Scientist: The target is small ribosomal subunit protein eS7, with this sequence: MAIGSKIIKPGGSDPDDFEKSIAQALVELEANSDLKPYLRDLHITRAREIEFGSKKAVIIYVPIPQQKVFQKIQIILVRELEKKFSGKHVVVIAERKILPKPTRKARNPLKQKRPRSRTLTAVYDAILEDLVFPAEIVGKRIRVKLDGSQLVKVHLDKNQQTTIEHKVDTFTSVYKKLTGRDVTFEFPDNYLNV

The starting minibinder is: ALIELLRRVLTPTEIEAVKKAAKRIKRMKRITPLQYLMEFLKALVPILIEAVKPHKKLQKKIKKLIKKIKKKKTTPKEVIKEIKEILKEVIKN

Here is the predicted structure of the unmutated complex.
């Protein structure tokens, strides 16, 4: 099975060597696991590796129309990929576009209005939700420091604590790399669901 | 024993998850050794669900074990025995 069916980059560019290795792993998983009926029609849009401290993380971008199908198998998929790429945490994020805010000079009355889902804030919130899947965000607090920078404190559902708490440093580093914002994660007691 | 079986079945990432949970539970206030062991076993079982996911029969056993632990109808010794049996079956395949 050709790797070209498992990775289709925006704009049609060729995948790099790392992306080819991820696509090859997906081909092998389709052939050698119970994921075949799910993976048969799925593809990723790109993949990226980042380093933080002594660890590496793999970011896999998926098409938004396929995100729900990926989420059905994501726990198994991530487990199998982490077996193949030992020592690396794998995260899955939907590929999203951020449209610039219109200015008075650049406004074109014939263009459709920018949807809220493509604003900076909406995309950054969606990335955060994607990072922590299958955990759910139950609350978020934003603190603006004196220099204008933001610290985001994310409260996660405690039901998933044991399965994801080892990855929270990875989530912090990936979010910082992708958005430039600082984030911390907590698992509060079930006193208040916000 | 149990730790050697876990190392043969779990991925390095899942071992990280087990170690992180063990640290968190050890830092709980006023926990007895028996309470520590049961809390550790409670944390271990959800991690095992994904390791046994290809084996539907073993998944059912794990889910039954979770119910027994939540209803407090079992002991740490019984939980360890059942987990060892499940891990040995995974290794056999």
């Amino acid at each position: 099975m050709a790797i070209g069916s498992k990775i289709i980059k925006p704009g049609g560019s060729d995948p790099d060597d790392f992306e080819k290795s991820i696509a090859q792993a997906l081909v092998e998983l389709e052939a050698n696991s119970d994921l075949k009926p799910y993976l048969r029609d799925l593809h990723i849009t790109r993949a990226r590796e980042i380093e933080f401290g002594s660890k590496k993380a793999v970011i896999i971008y998926v098409p938004i129309p396929q995100q729900k199908v990926f989420q059905k198998i994501q726990i198994i998929l991530v487990r199998e990929l982490e077996k193949k790429f030992s020592g690396k945490h794998v995260v899955v994020i939907a590929e999203r576009k951020i449209l610039p805010k219109p200015t008075r000079k650049a406004r074109n009355p014939l263009k459709q209005k920018r949807p809220r889902s493509r604003t900076l804030t909406a995309v950054y919130d969606a990335i955060l939700e994607d990072l922590v899947f299958p955990a759910e965000i139950v609350g978020k607090r934003i603190r603006v420091k004196l220099d204008g920078s933001q610290l985001v404190k994310v409260h996660l559902d405690k039901n998933q604590q044991t399965t994801i708490e080892h990855k929270v440093d990875t989530f912090t580093s990936v979010y910082k790399k992708l958005t430039g914002r600082d984030v911390t994660f907590e698992f509060p007691d079930n006193y208040l669901n916000v | 024993a149990l730790i050697e079986l876990l190392r043969r079945v779990l991925t390095p990432t899942e071992i990280e998850a087990v170690k992180k949970a063990a640290k968190r539970i050890k830092r709980m206030k006023r926990i007895t050794p028996l309470q520590y062991l049961m809390e550790f076993l409670k944390a271990l079982v959800p991690i095992l669900i994904e390791a046994v996911k290809p084996h539907k029969k073993l998944q059912k056993k794990i889910k039954k074990l979770i119910k027994k632990i939540k209803k407090k109808k079992t002991t740490p010794k019984e939980v360890i025995k059942e987990i060892k049996e499940i891990l040995k079956e995974v290794i056999k395949n």

Colleague: All the structures and binding outcomes we discuss come from computation, not measurement.

Scientist: The first trial is K20Q/A51K. The binder's Lys20, in helix 2, lies against the target's Glu165 and His166, while Ala51, in helix 3, only grazes the target's Arg79.

Colleague: Predicted affinity falls sharply, and no reliable bound arrangement emerges. The pair removes a positive charge near Glu165 and adds one near Arg79, but either substitution could be responsible.

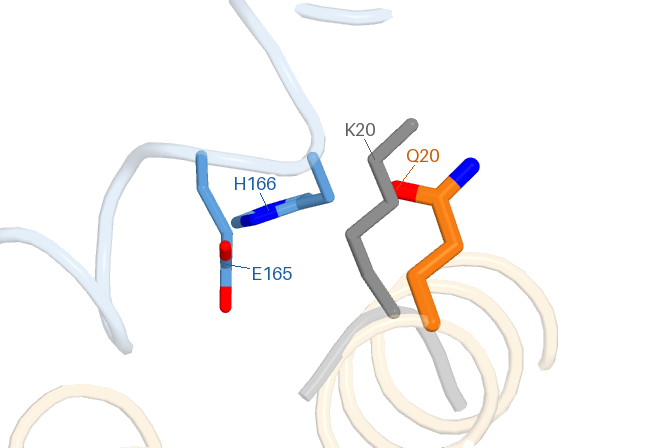
K20Q overlaid on the earlier pose near Glu165 and His166, with the old side chain gray, the new one orange and target residues blue. Throughout, dashed lines are the polar contacts of just the one model drawn; the text follows the consensus of the predictions, so the two can differ.

Scientist: What about A17N? The binder's Ala17, in helix 2, rests on the target's His166.

Colleague: That is a far poorer predicted binder, with no dependable placement. Asparagine carries its polar amide close to the backbone, which may suit both the helix and the fit against His166 badly.

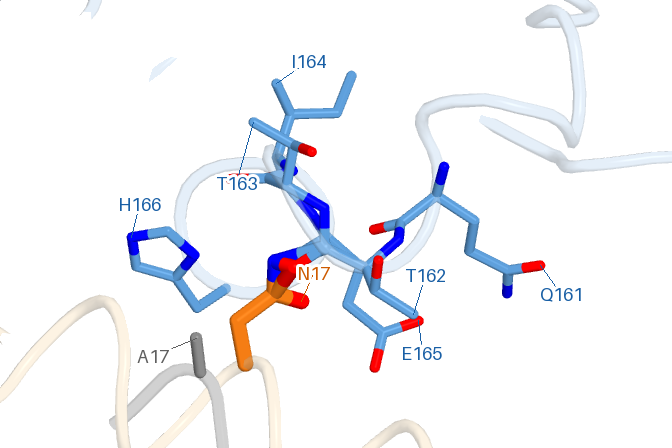
A17N beside the target's stretch from Gln161 to His166.

Scientist: Next is R24L. Arg24, further along binder helix 2, touches the target's Gln161 and forms a salt bridge with Glu165.

Colleague: It is predicted to bind much more weakly, and its position becomes uncertain. Leucine has neither arginine's reach nor its charged, hydrogen-bonding tip, so it presumably cannot engage this polar patch.

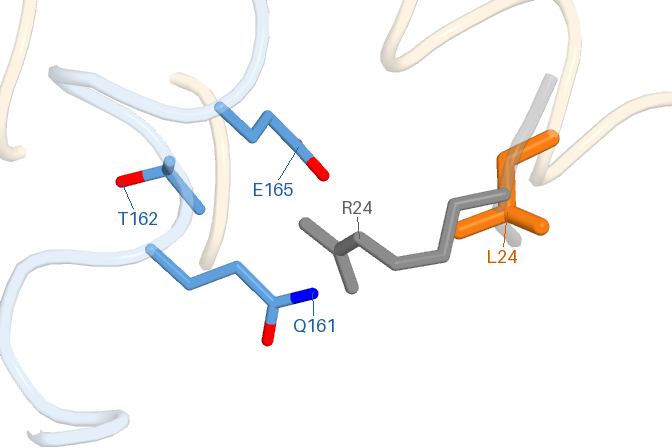
R24L overlaid on the earlier pose, with the target's Gln161, Thr162 and Glu165.

Scientist: E50K reverses a charge in binder helix 3, where Glu50 sits against the target's Ile75.

Colleague: Predicted affinity is about the same, so Glu50 stays. Lys50 keeps the Ile75 contact and reaches the target's Thr163, while the binder's Thr13 loses a hydrogen bond to the target's Glu82. Charge seems to matter little at position 50.

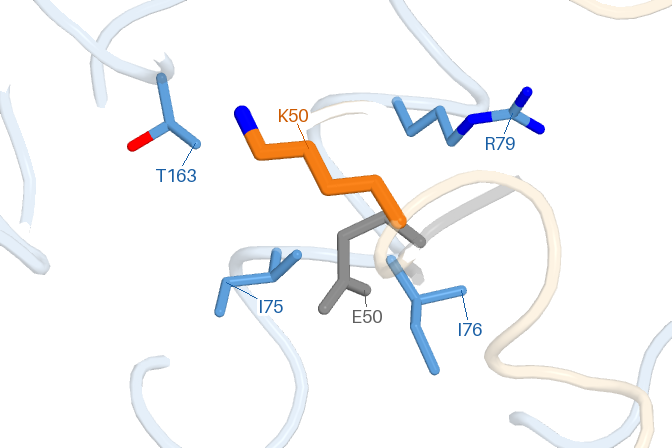
E50K with the target's Ile75, Ile76, Arg79 and Thr163.

Scientist: And E16T/K20G? Glu16, in binder helix 2, makes a salt bridge with the target's Lys55, a hydrogen bond with His89 and a contact with His166. The binder's Lys20 touches Glu165 and His166.

Colleague: The pair is computed to be strongly unfavorable, leaving no trustworthy complex. Threonine is uncharged and probably too short to replace glutamate, while glycine removes a side chain and tends to loosen helices. Their effects cannot be separated.

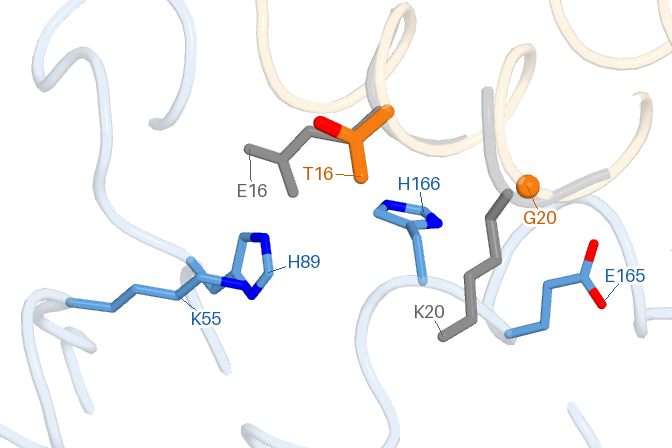
E16T/K20G with the target's Lys55, His89, Glu165 and His166.

Scientist: How does E14A fare? Glu14, early in binder helix 2, lies along the target's Arg79 and forms a salt bridge with it.

Colleague: It is predicted to diminish binding greatly, with no settled pose. Alanine offers no negative charge and little surface, which suggests that the pairing with Arg79 anchors the interface.

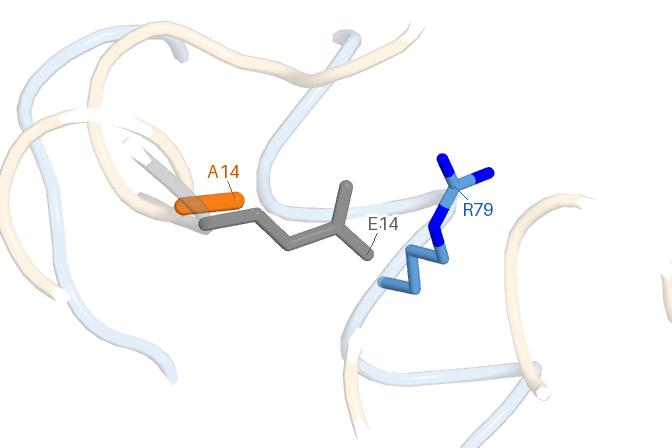
E14A overlaid on the earlier pose beside the target's Arg79.

Scientist: Then L10W. Leu10, in the loop before binder helix 2, only brushes the target's Arg79.

Colleague: Predicted affinity drops steeply, and the placement is unreliable. So faint a contact doesn't explain that. Leucine's shape may support the binder's own loop in a way the bulky tryptophan cannot.

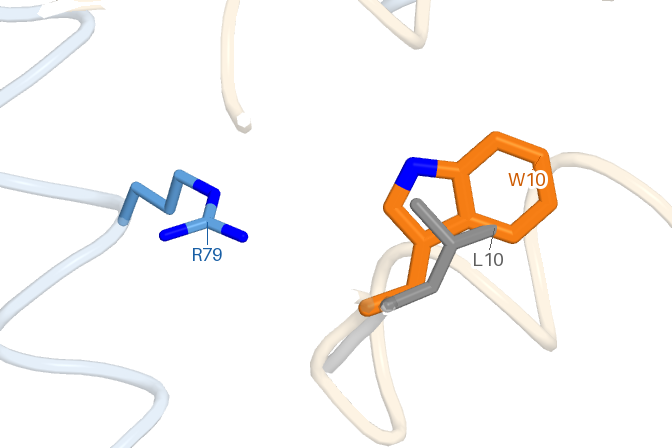
L10W beside the target's Arg79.

Scientist: E50D shortens the binder's Glu50, which touches the target's Ile75.

Colleague: It is computed to be roughly neutral and isn't kept. Asp50 still meets Ile75, and the backbone of the binder's Val9 gains a hydrogen bond to the target's Arg79. An extra contact need not improve the prediction.

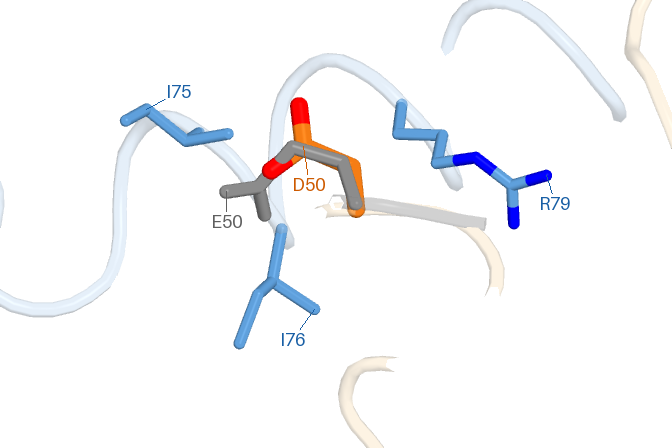
E50D with the target's Ile75, Ile76 and Arg79.

Scientist: What of R24K, at the binder arginine that touches the target's Gln161 and pairs with Glu165?

Colleague: It is a much poorer predicted binder, with no convincing pose. Positive charge alone appears insufficient. Arginine is longer, and its flat guanidinium group can donate hydrogen bonds in ways lysine cannot match.

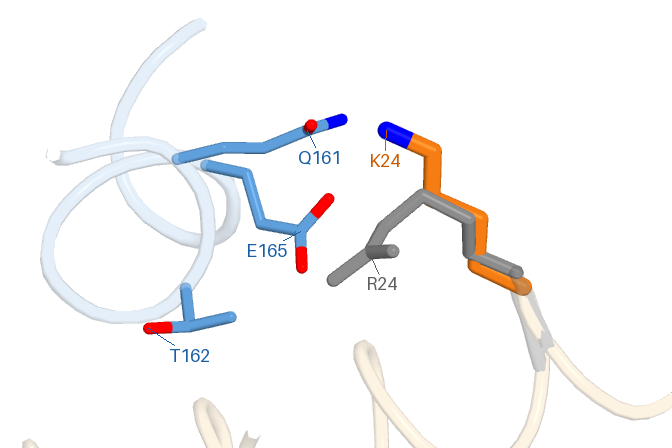
R24K overlaid on the earlier pose, with the target's Gln161, Thr162 and Glu165.

Scientist: A17T returns to the binder alanine resting on the target's His166.

Colleague: That is predicted to bind far more weakly, again without a clear placement. Threonine, like asparagine, branches near the backbone and favors helices less than alanine does. Crowding or helix strain could account for both results.

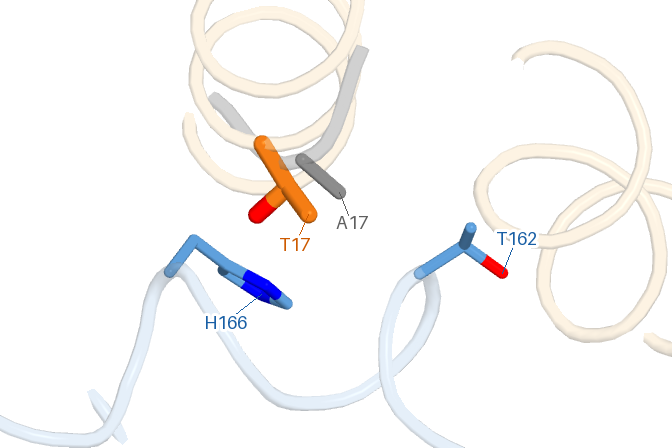
A17T overlaid on the earlier pose, with the target's Thr162 and His166.

Scientist: Now K53L. Lys53, in the loop after binder helix 3, touches the target's Ile76.

Colleague: Predicted affinity rises, and this becomes the best design so far. Leu53 contacts both Ile75 and Ile76, and the binder's Glu50 now reaches the target's Thr163. The two isoleucines form a hydrophobic patch, which leucine probably covers better than a charged side chain does.

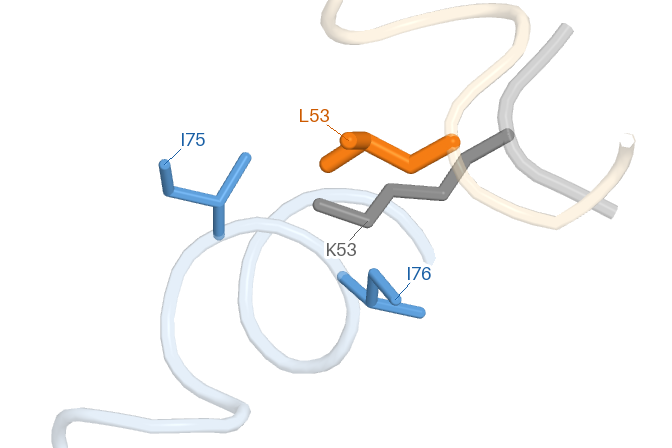
K53L with the target's Ile75 and Ile76.

Scientist: On that design comes R24K/L53R. The binder's Arg24 engages the target's Gln161 and Glu165, and Leu53 covers Ile75 and Ile76.

Colleague: Together they are computed to be highly unfavorable, and no credible complex forms. R24K alone already caused a large predicted loss, so this says little about Arg53, although it does return a charge to the hydrophobic patch.

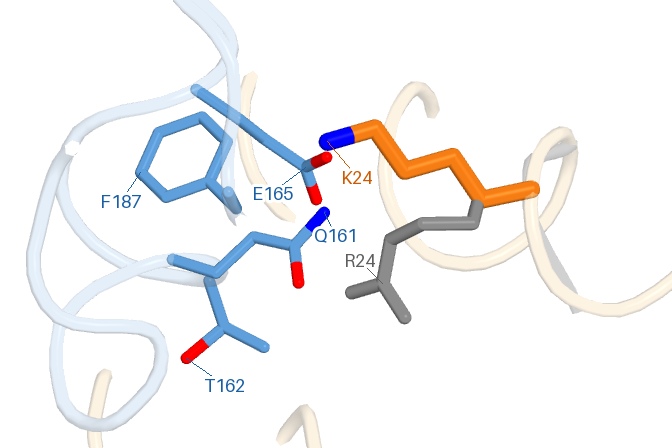
R24K overlaid on the earlier pose, with the target's Gln161, Thr162, Glu165 and Phe187.

Scientist: What does L10T do to the binder's loop leucine, with its marginal contact to the target's Arg79?

Colleague: Predicted affinity falls a long way, and the pose is unresolved. Both a larger and a smaller residue now fare badly here. That fits a structural role for leucine, though the target contacts cannot confirm it.

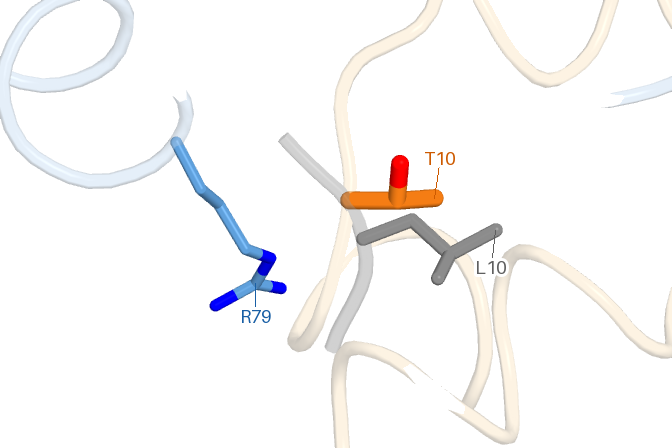
L10T overlaid on the earlier pose beside the target's Arg79.

Scientist: Consider K20V/E50F. The binder's Lys20 lies against the target's Glu165 and His166, and Glu50 against Ile75 and Thr163.

Colleague: The pair is predicted to boost binding, and both substitutions join Leu53 in the best design so far. Val20 keeps the same neighbors, so a positive charge there is apparently dispensable. Phe50 touches Ile75, Thr163 and now the target's Arg79, to which its backbone also forms a hydrogen bond. The ring plausibly extends the hydrophobic cover over Ile75, but neither substitution can take the credit alone.

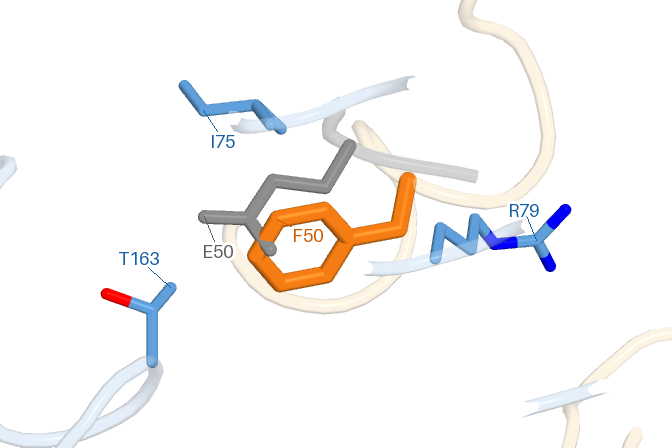
E50F with the target's Ile75, Arg79 and Thr163.

Scientist: And A17Q/F50L? The binder's Ala17 sits on the target's His166, while Phe50 spans Ile75, Arg79 and Thr163.

Colleague: Predicted affinity barely moves, so neither is carried forward. Gln17 keeps His166 and donates a hydrogen bond to the backbone of the target's Thr162. Leu50 retains Ile75 and Arg79 but gives up Thr163 and the backbone hydrogen bond. The binder's Glu16 also loses its contact with His166, and Leu53 its contact with Ile75.

Gains and losses may cancel. Still, position 17 can hold something larger than alanine, perhaps because glutamine suits helices and carries its amide farther out than asparagine does.

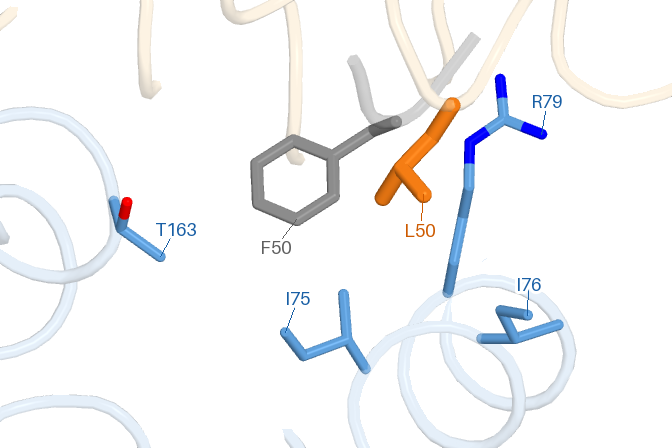
F50L with the target's Ile75, Ile76, Arg79 and Thr163.

Scientist: Next is P46K. Pro46, in binder helix 3, just skims the target's Thr162 and Thr163.

Colleague: It is predicted to bind more tightly and becomes the best design so far. Lys46 settles against Thr162, and the binder's Arg24 gains a hydrogen bond to that same threonine, although Phe50 no longer leans on the target's Arg79. The longer side chain may help, as may removing a proline from a helix. No salt bridge points to a role for the charge.

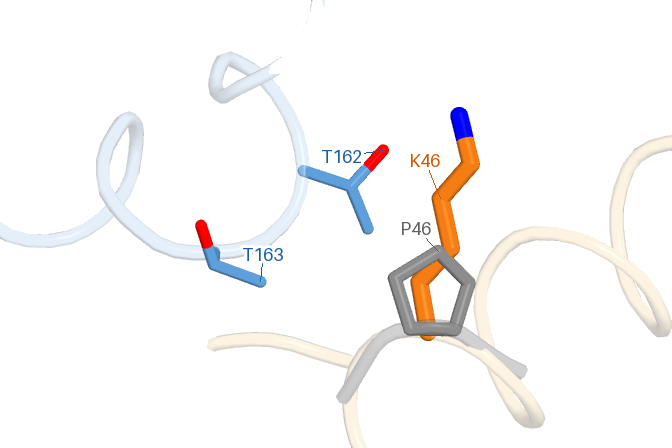
P46K with the target's Thr162 and Thr163.

Scientist: What about R24Y? The binder's Arg24 now touches the target's Gln161 and Glu165, with a hydrogen bond to Thr162 and a salt bridge to Glu165.

Colleague: That is a poorer predicted binder, so arginine stays. Tyr24 retains only the Gln161 contact. Its ring supplies surface, but apparently not enough to make up for the two lost polar interactions.

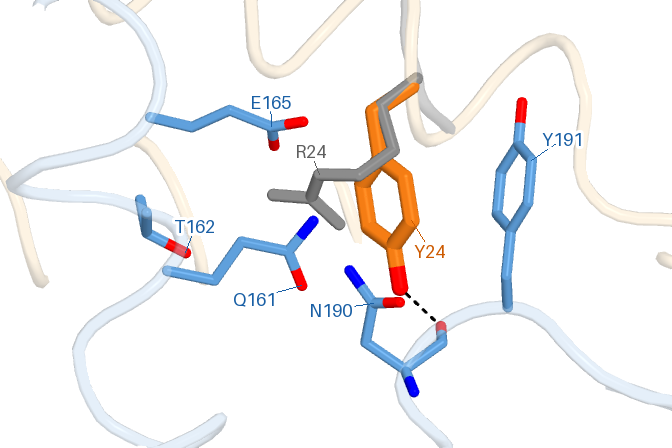
R24Y with the target's Gln161, Thr162, Glu165, Asn190 and Tyr191.

Scientist: Which design is best overall?

Colleague: The one carrying K20V/P46K/E50F/K53L. It is predicted to bind far more tightly than the starting design, with a confidently modelled interface. Its sequence is: ALIELLRRVLTPTEIEAVKVAAKRIKRMKRITPLQYLMEFLKALVKILIFAVLPHKKLQKKIKKLIKKIKKKKTTPKEVIKEIKEILKEVIKN

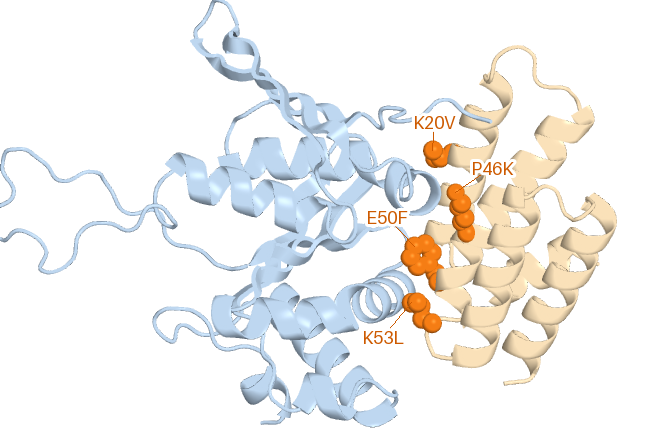
The final complex, with the target pale blue, the binder pale orange and side chains that differ from the start as orange spheres.

Scientist: So what does this target want from a binder?

Colleague: The predictions favor a polar helix 2 with hydrophobic cover nearby. On that helix, they favor Glu14 facing the target's Arg79, and arginine specifically at position 24, facing Gln161, Thr162 and Glu165. The binder's Glu16 links to the target's Lys55 and His89, though it is never changed alone. Against the target's His166, alanine suits binder position 17, while glutamine there and valine at 20 are accepted in paired substitutions.

Over the target's Ile75 and Ile76, they favor leucine at binder position 53, with phenylalanine a plausible partner at the more tolerant position 50. Beside the target's Thr162, they prefer lysine to proline at binder position 46.

They argue against removing the binder's Glu14, replacing Arg24 even with lysine, or putting asparagine or threonine at position 17. They also favor leaving the binder's Leu10 in place, however little of the target it touches.